# Nanobody mutations against very short patch repair endonuclease

Target, very short patch repair endonuclease from Pseudomonadota: MADIVNSAKRSKMMSGIRRENTGPEWQVRRYLHAQGFRYSLHRRDLPGRPDITLSGYRSVVFVHGCFWHAHRACKYAKLPGTRADFWREKLEGNRARDERHVQQLLEGGWRVAVVWECALKGAAASTLAELSGFLRSGHVYAEFAMNHLPKIE

Starting nanobody, numbered sequentially along the chain: QVQLVESGGGLVQAGDSLTLSCAASGRTLSGRAVGWFRQHPGKEREFVASISWGLPFAYYADSVKGRFTISRDDVKNMVYLQMNSLKPEDTAVYYCAAPRSNVISLFPEDYRYWGQGTQVTVSS

All structures were predicted, and every binding outcome was computed from them rather than measured.

## Step 1

The binder received arginine in place of Ser52, a CDR2 residue that lay against the target's Tyr141. The variant underperformed the starting design badly in silico, and the start remained the reference. No reliable pose emerged, perhaps because the long, charged side chain could not fit where serine had.

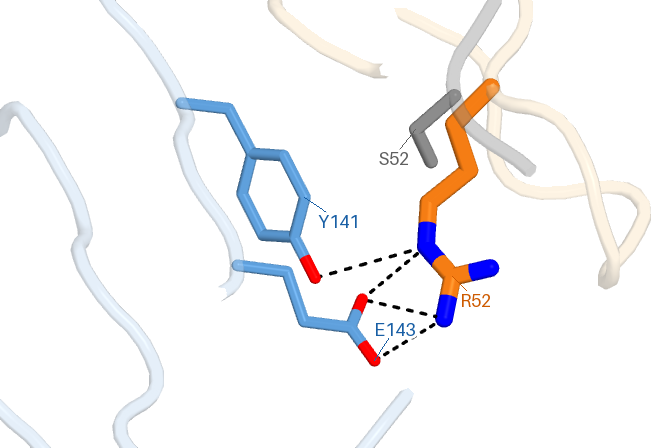
Arginine in place of Ser52 near target Tyr141 and Glu143, with the old side chain gray, the new one orange and target residues blue. In every panel, a dashed line is a polar contact in that particular model; only those that persist from model to model count as bonds in the text.

## Step 2

Tryptophan went in place of Arg32 (CDR1), with tyrosine for Arg100 and leucine for Ser105 (both CDR3). Arg32 had grazed target Ile152, Arg100 had no lasting contact, and Ser105 had rested on target His139. A far weaker binder was expected. The complex could not be modelled confidently, leaving the responsible mutation unknown.

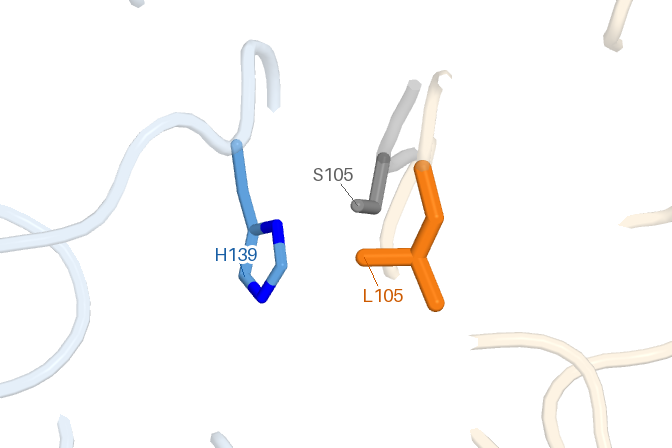
Leucine in place of Ser105, beside target His139.

## Step 3

This step put aspartate in place of Ser52, valine in place of Tyr59 and arginine in place of Tyr113. The CDR2 pair had touched target Tyr141 and Val140, respectively; Tyr113 had no regular partner. In silico, the design fell far below the reference and found no dependable pose. Position 52 may have disfavored charge of either sign, though shortening Tyr59 could also have contributed.

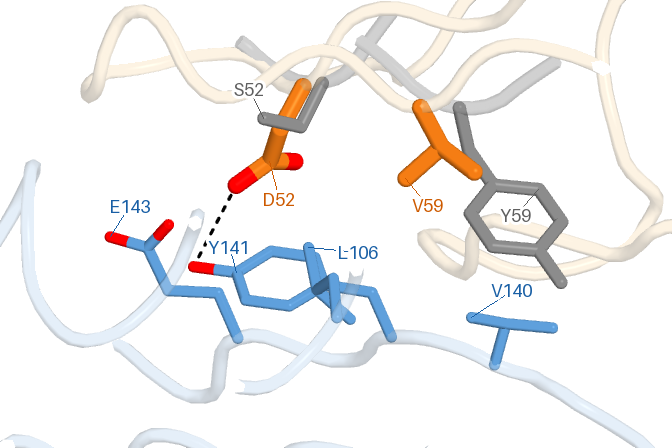
Aspartate in place of Ser52 and valine in place of Tyr59, with target Leu106, Val140, Tyr141 and Glu143.

## Step 4

The mutations were threonine in place of Ser52, serine in place of Ala58 and serine in place of Asn102. Ser52 had contacted target Tyr141, and Ala58 had brushed target Gln103. Asn102, in CDR3, had packed and hydrogen-bonded with target Glu143, including backbone to backbone.

The combination outperformed the reference in silico and replaced it. Thr52 stayed on Tyr141, Ser58 remained marginal, and Ser102 held the backbone bond. The binder's Trp53 gained packing and a backbone hydrogen bond with target Arg72, while its Leu55 traded target Arg95 for Asp98. CDR2 may have settled more favorably, but no single mutation could be credited.

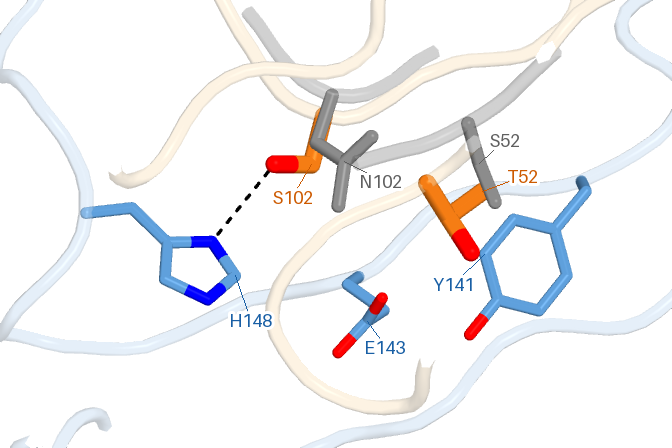
Serine in place of Asn102 and threonine in place of Ser52, with target Tyr141, Glu143 and His148.

## Step 5

Asparagine was tried in place of Pro56, whose ring had packed against target Arg72, Arg95 and Glu99. This variant was expected to be a stronger binder and became the reference. Asn56 made a backbone hydrogen bond to Glu99, and neighboring Leu55 reached target Arg95 and Trp116 while leaving target Val102. Proline lacks an amide hydrogen and restricts the backbone, so replacing it plausibly allowed both the bond and a better fit against the helix.

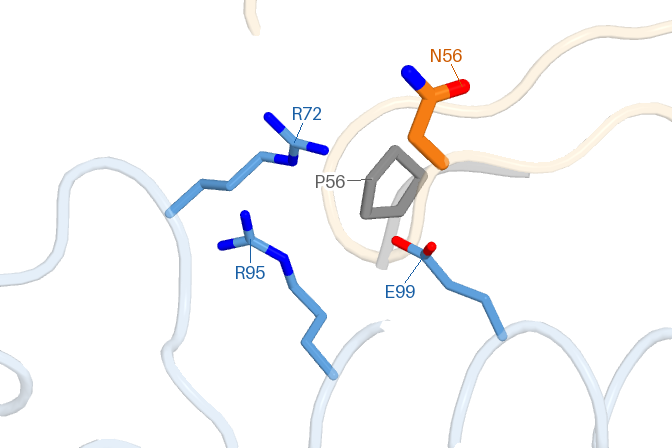
Asparagine in place of Pro56, among target Arg72, Arg95 and Glu99.

## Step 6

Lysine went in place of Arg27, Asn56 and Phe57, and tyrosine in place of Leu55. Arg27 had only skimmed target Pro150, while Asn56 had bonded to Glu99. Leu55 had nestled among target Arg95, Asp98, Glu99 and Trp116, and Phe57 had covered target Val102, Leu106 and Tyr141.

The design underperformed severely in silico, with no trustworthy pose. Crowding at position 55 or charge on the hydrophobic patch beneath position 57 could each have been responsible.

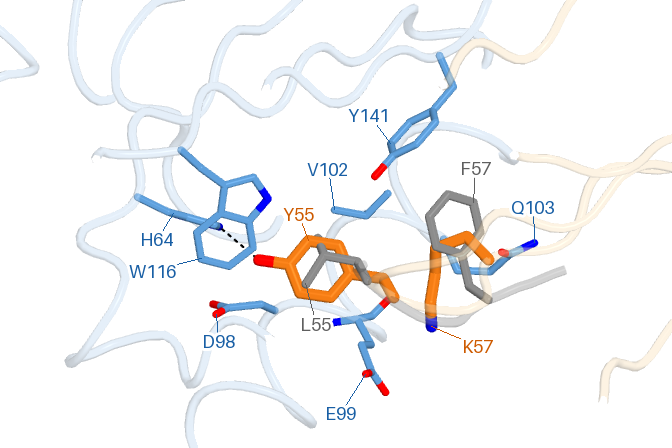
Tyrosine in place of Leu55 and lysine in place of Phe57, with target residues including Asp98, Glu99, Val102, Trp116 and Tyr141.

## Step 7

CDR2 took serine in place of Gly54 and isoleucine in place of Phe57; CDR3 took arginine in place of Ser101 and asparagine in place of Phe107. Gly54 had made a backbone bond to target Arg72, and Phe57 had lain on target Val102, Leu106 and Tyr141. Ser101 had no steady partner, and Phe107 had touched target Gly138.

Stronger binding was predicted, and all four mutations entered the reference. Ser54 kept the Arg72 bond, hydrogen-bonded to target His71 and Glu143, and packed on Trp116. Ile57 sat against target Glu99, Val102 and Tyr141, Arg101 formed a salt bridge with target Glu130, and Asn107 made no consistent contact. The added polar pairings probably helped, although their contributions were not separated.

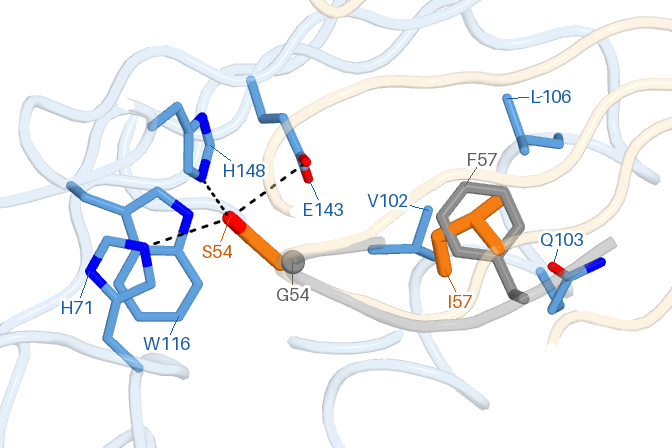
Serine in place of Gly54 and isoleucine in place of Phe57, with target residues including His71, Val102, Trp116 and Glu143.

## Step 8

The binder carried histidine in place of Gly31, arginine in place of Ser54, asparagine in place of Val103 and isoleucine in place of Leu106. Ser54 had bonded to target His71, Arg72 and Glu143, and Val103 had packed on target His139 and Ala142. Gly31 and Leu106 had only brushed target His148 and Val140, respectively.

Computed binding was much weaker. His31 gained packing on target His148 and Leu149, and Asn103 bonded to His139, but Arg54 made none of serine's hydrogen bonds. Losing that compact polar fit was a likely cause.

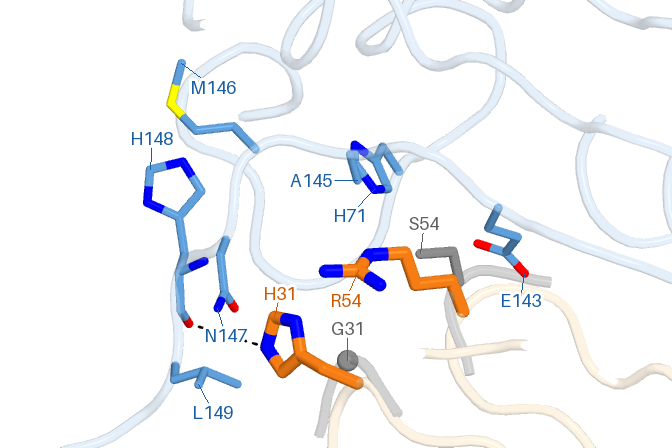
Arginine in place of Ser54 and histidine in place of Gly31, with target residues including His71, Glu143, His148 and Leu149.

## Step 9

Valine was placed at binder position 57 in place of isoleucine, with leucine for Ser58 and valine for Ser105. Ile57 had touched target Glu99, Val102 and Tyr141, Ser58 had made a backbone bond to target Gln103, and Ser105 had met His139. The variant underperformed the reference in silico. Positions 58 and 105 kept their contacts, but Val57 no longer reached Glu99, so it may have filled the site less well.

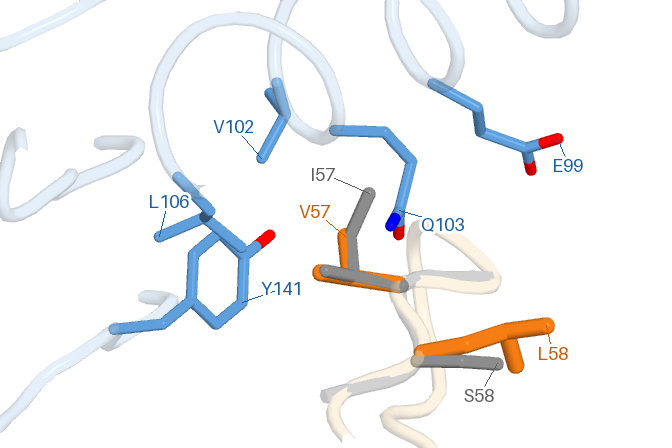
Valine in place of Ile57 and leucine in place of Ser58, with target Glu99, Val102, Gln103, Leu106 and Tyr141.

## Step 10

This step combined glycine in place of Leu55 with lysine for Arg32, leucine for Ile104 and glutamate for Asp110. Leu55 had occupied the site by target Trp116, and Arg32 had grazed target Pro150 and Lys151. Ile104 had packed and paired backbones with target Val140 and Tyr141, while Asp110 had bonded to His139.

The result was expected to be a much weaker binder. Leu104 and Glu110 preserved their contacts, but Gly55 and Lys32 lost theirs and the pose shifted. The binder's Trp53 left target Arg72, and Ser54 lost its bond to His71, suggesting that Leu55 had anchored the loop.

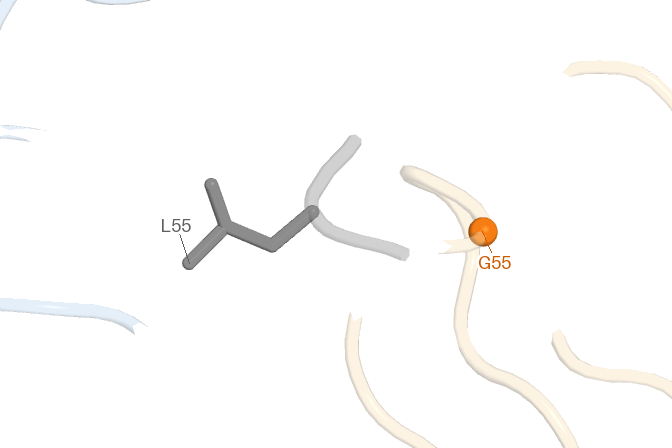
Glycine in place of Leu55, with the old binder overlaid on the new pose and no target residue near enough to draw.

## Step 11

Asparagine in place of Gly31, proline in place of Arg100 and glutamine in place of Ser102 came together. Gly31 and Arg100 had lightly touched target His148 and Ile152, respectively; Ser102 had packed and bonded with target Glu143. In silico, the variant matched the reference, which was retained. Gln102 lost the side-chain bond but kept the backbone pairing, which perhaps mattered more.

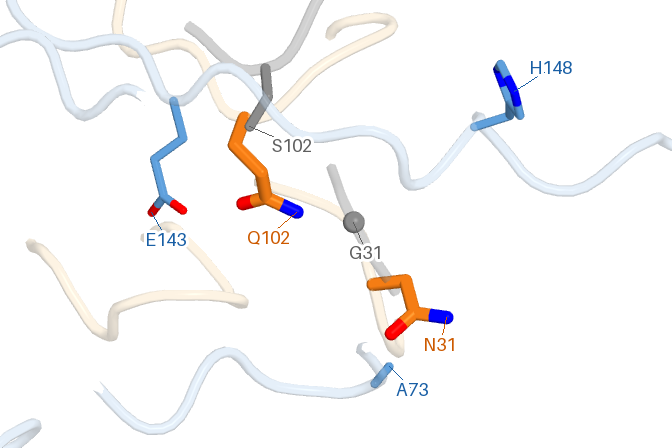
Glutamine in place of Ser102 and asparagine in place of Gly31, with target Ala73, Glu143 and His148.

## Step 12

The binder took leucine in place of both Arg27 and Val103, and valine in place of Pro99. Arg27 had skimmed target Lys151 and Glu153, Val103 had contacted target His139 and Ala142, and Pro99 had no stable partner. Predicted binding was essentially unchanged, and the reference stood. Leu103 kept His139 but lost Ala142, suggesting some latitude in hydrophobic shape there.

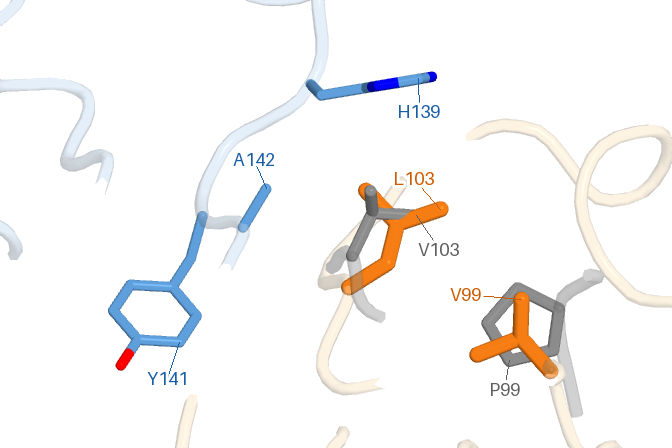
Leucine in place of Val103 and valine in place of Pro99, with target His139, Tyr141 and Ala142.

## Step 13

The mutations were serine in place of Asn56, leucine for Gly31, asparagine for Tyr59 and aspartate for Leu106. Asn56 had bonded to target Glu99, and Tyr59 had packed on target Leu106 and Val140. The binder's Gly31 and Leu106 had been marginal, near target His148 and Val140.

This design underperformed by a wide margin in silico. Ser56 kept the Glu99 bond and added one to target Arg72, but the other new residues made no lasting contact, and binder Ile104 lost its backbone bond to Val140. Removing hydrophobic cover around Val140 may have loosened the strand pairing.

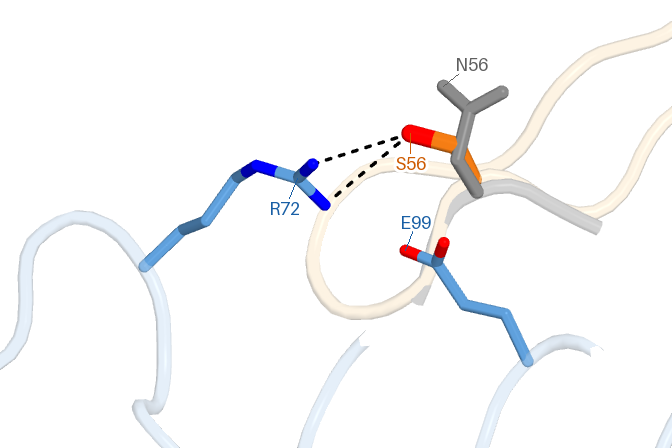
Serine in place of Asn56, beside target Arg72 and Glu99.

## Step 14

The sole mutation was lysine in place of Ile57, which had packed on target Glu99, Val102 and Tyr141. Far weaker binding was expected, and no convincing pose was found. Despite the nearby glutamate, the site appeared to need hydrophobic packing, consistent with its acceptance of phenylalanine and isoleucine.

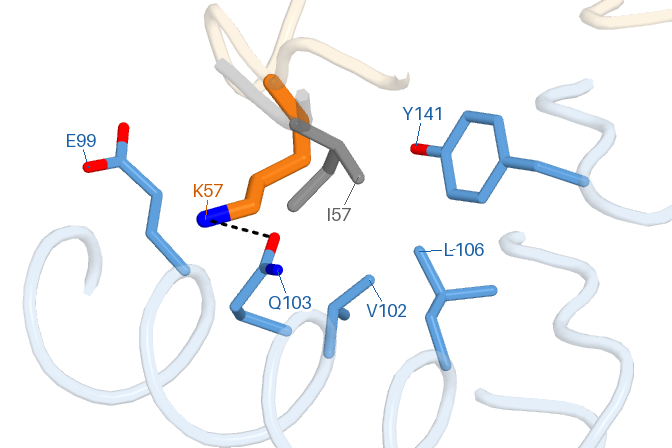
Lysine in place of Ile57, with target Glu99, Val102, Gln103, Leu106 and Tyr141.

## Step 15

Glycine went in place of Leu55, alongside serine for Arg27, lysine for Arg101 and histidine for Tyr113. Leu55 had packed on target Arg95, Asp98, Glu99 and Trp116, and Arg101 had paired with target Glu130. Arg27 had been peripheral, and Tyr113 had no steady contact.

The variant underperformed heavily in silico. Lys101 preserved the salt bridge, but Gly55 lost its hold, and the bonds from Trp53 to target Arg72 and Ser54 to target His71 disappeared. As in step 10, the missing leucine was the likeliest cause.

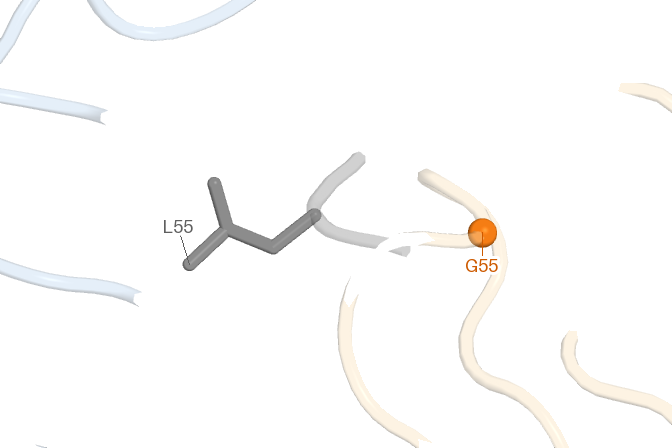
Glycine in place of Leu55, with the old binder superposed on the new pose and no target residue within drawing distance.

## The best design

The step 7 design, carrying the mutations of steps 4, 5 and 7, far outperformed the start in silico and had a confidently predicted interface.

Its sequence: QVQLVESGGGLVQAGDSLTLSCAASGRTLSGRAVGWFRQHPGKEREFVASITWSLNISYYADSVKGRFTISRDDVKNMVYLQMNSLKPEDTAVYYCAAPRRSVISLNPEDYRYWGQGTQVTVSS

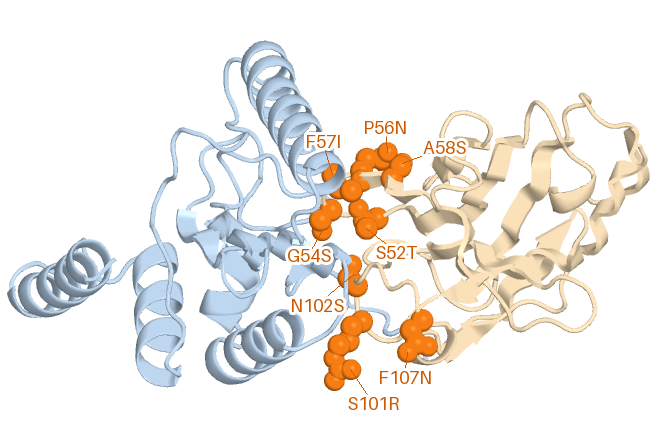
The final complex, with the target pale blue, the binder pale orange and side chains that differed from the start as orange spheres.

## What this target wanted

The predictions favored a closely fitted CDR2. That meant a small, neutral residue at 52 against target Tyr141, tryptophan at 53 by target Arg72, and serine at 54 bonding to target His71 and Glu143. Leucine at 55 filled the site by target Trp116, and asparagine at 56 allowed a backbone bond to target Glu99. Isoleucine at 57 and tyrosine at 59 covered the target's hydrophobic Val102, Leu106, Val140 and Tyr141.

In CDR3, they favored backbone pairing from binder positions 102 and 104 to the target strand running from Val140 to Glu143, with aliphatic side chains at 103 and 104. A basic residue at 101 met target Glu130, and an acidic one at 110 met target His139. CDR1 contributed little contact.

The clearest mutations to avoid, each tested alone, were arginine at 52 and lysine at 57. Evidence from combined mutations also argued against arginine at 54, glycine or tyrosine at 55, and smaller residues at 59.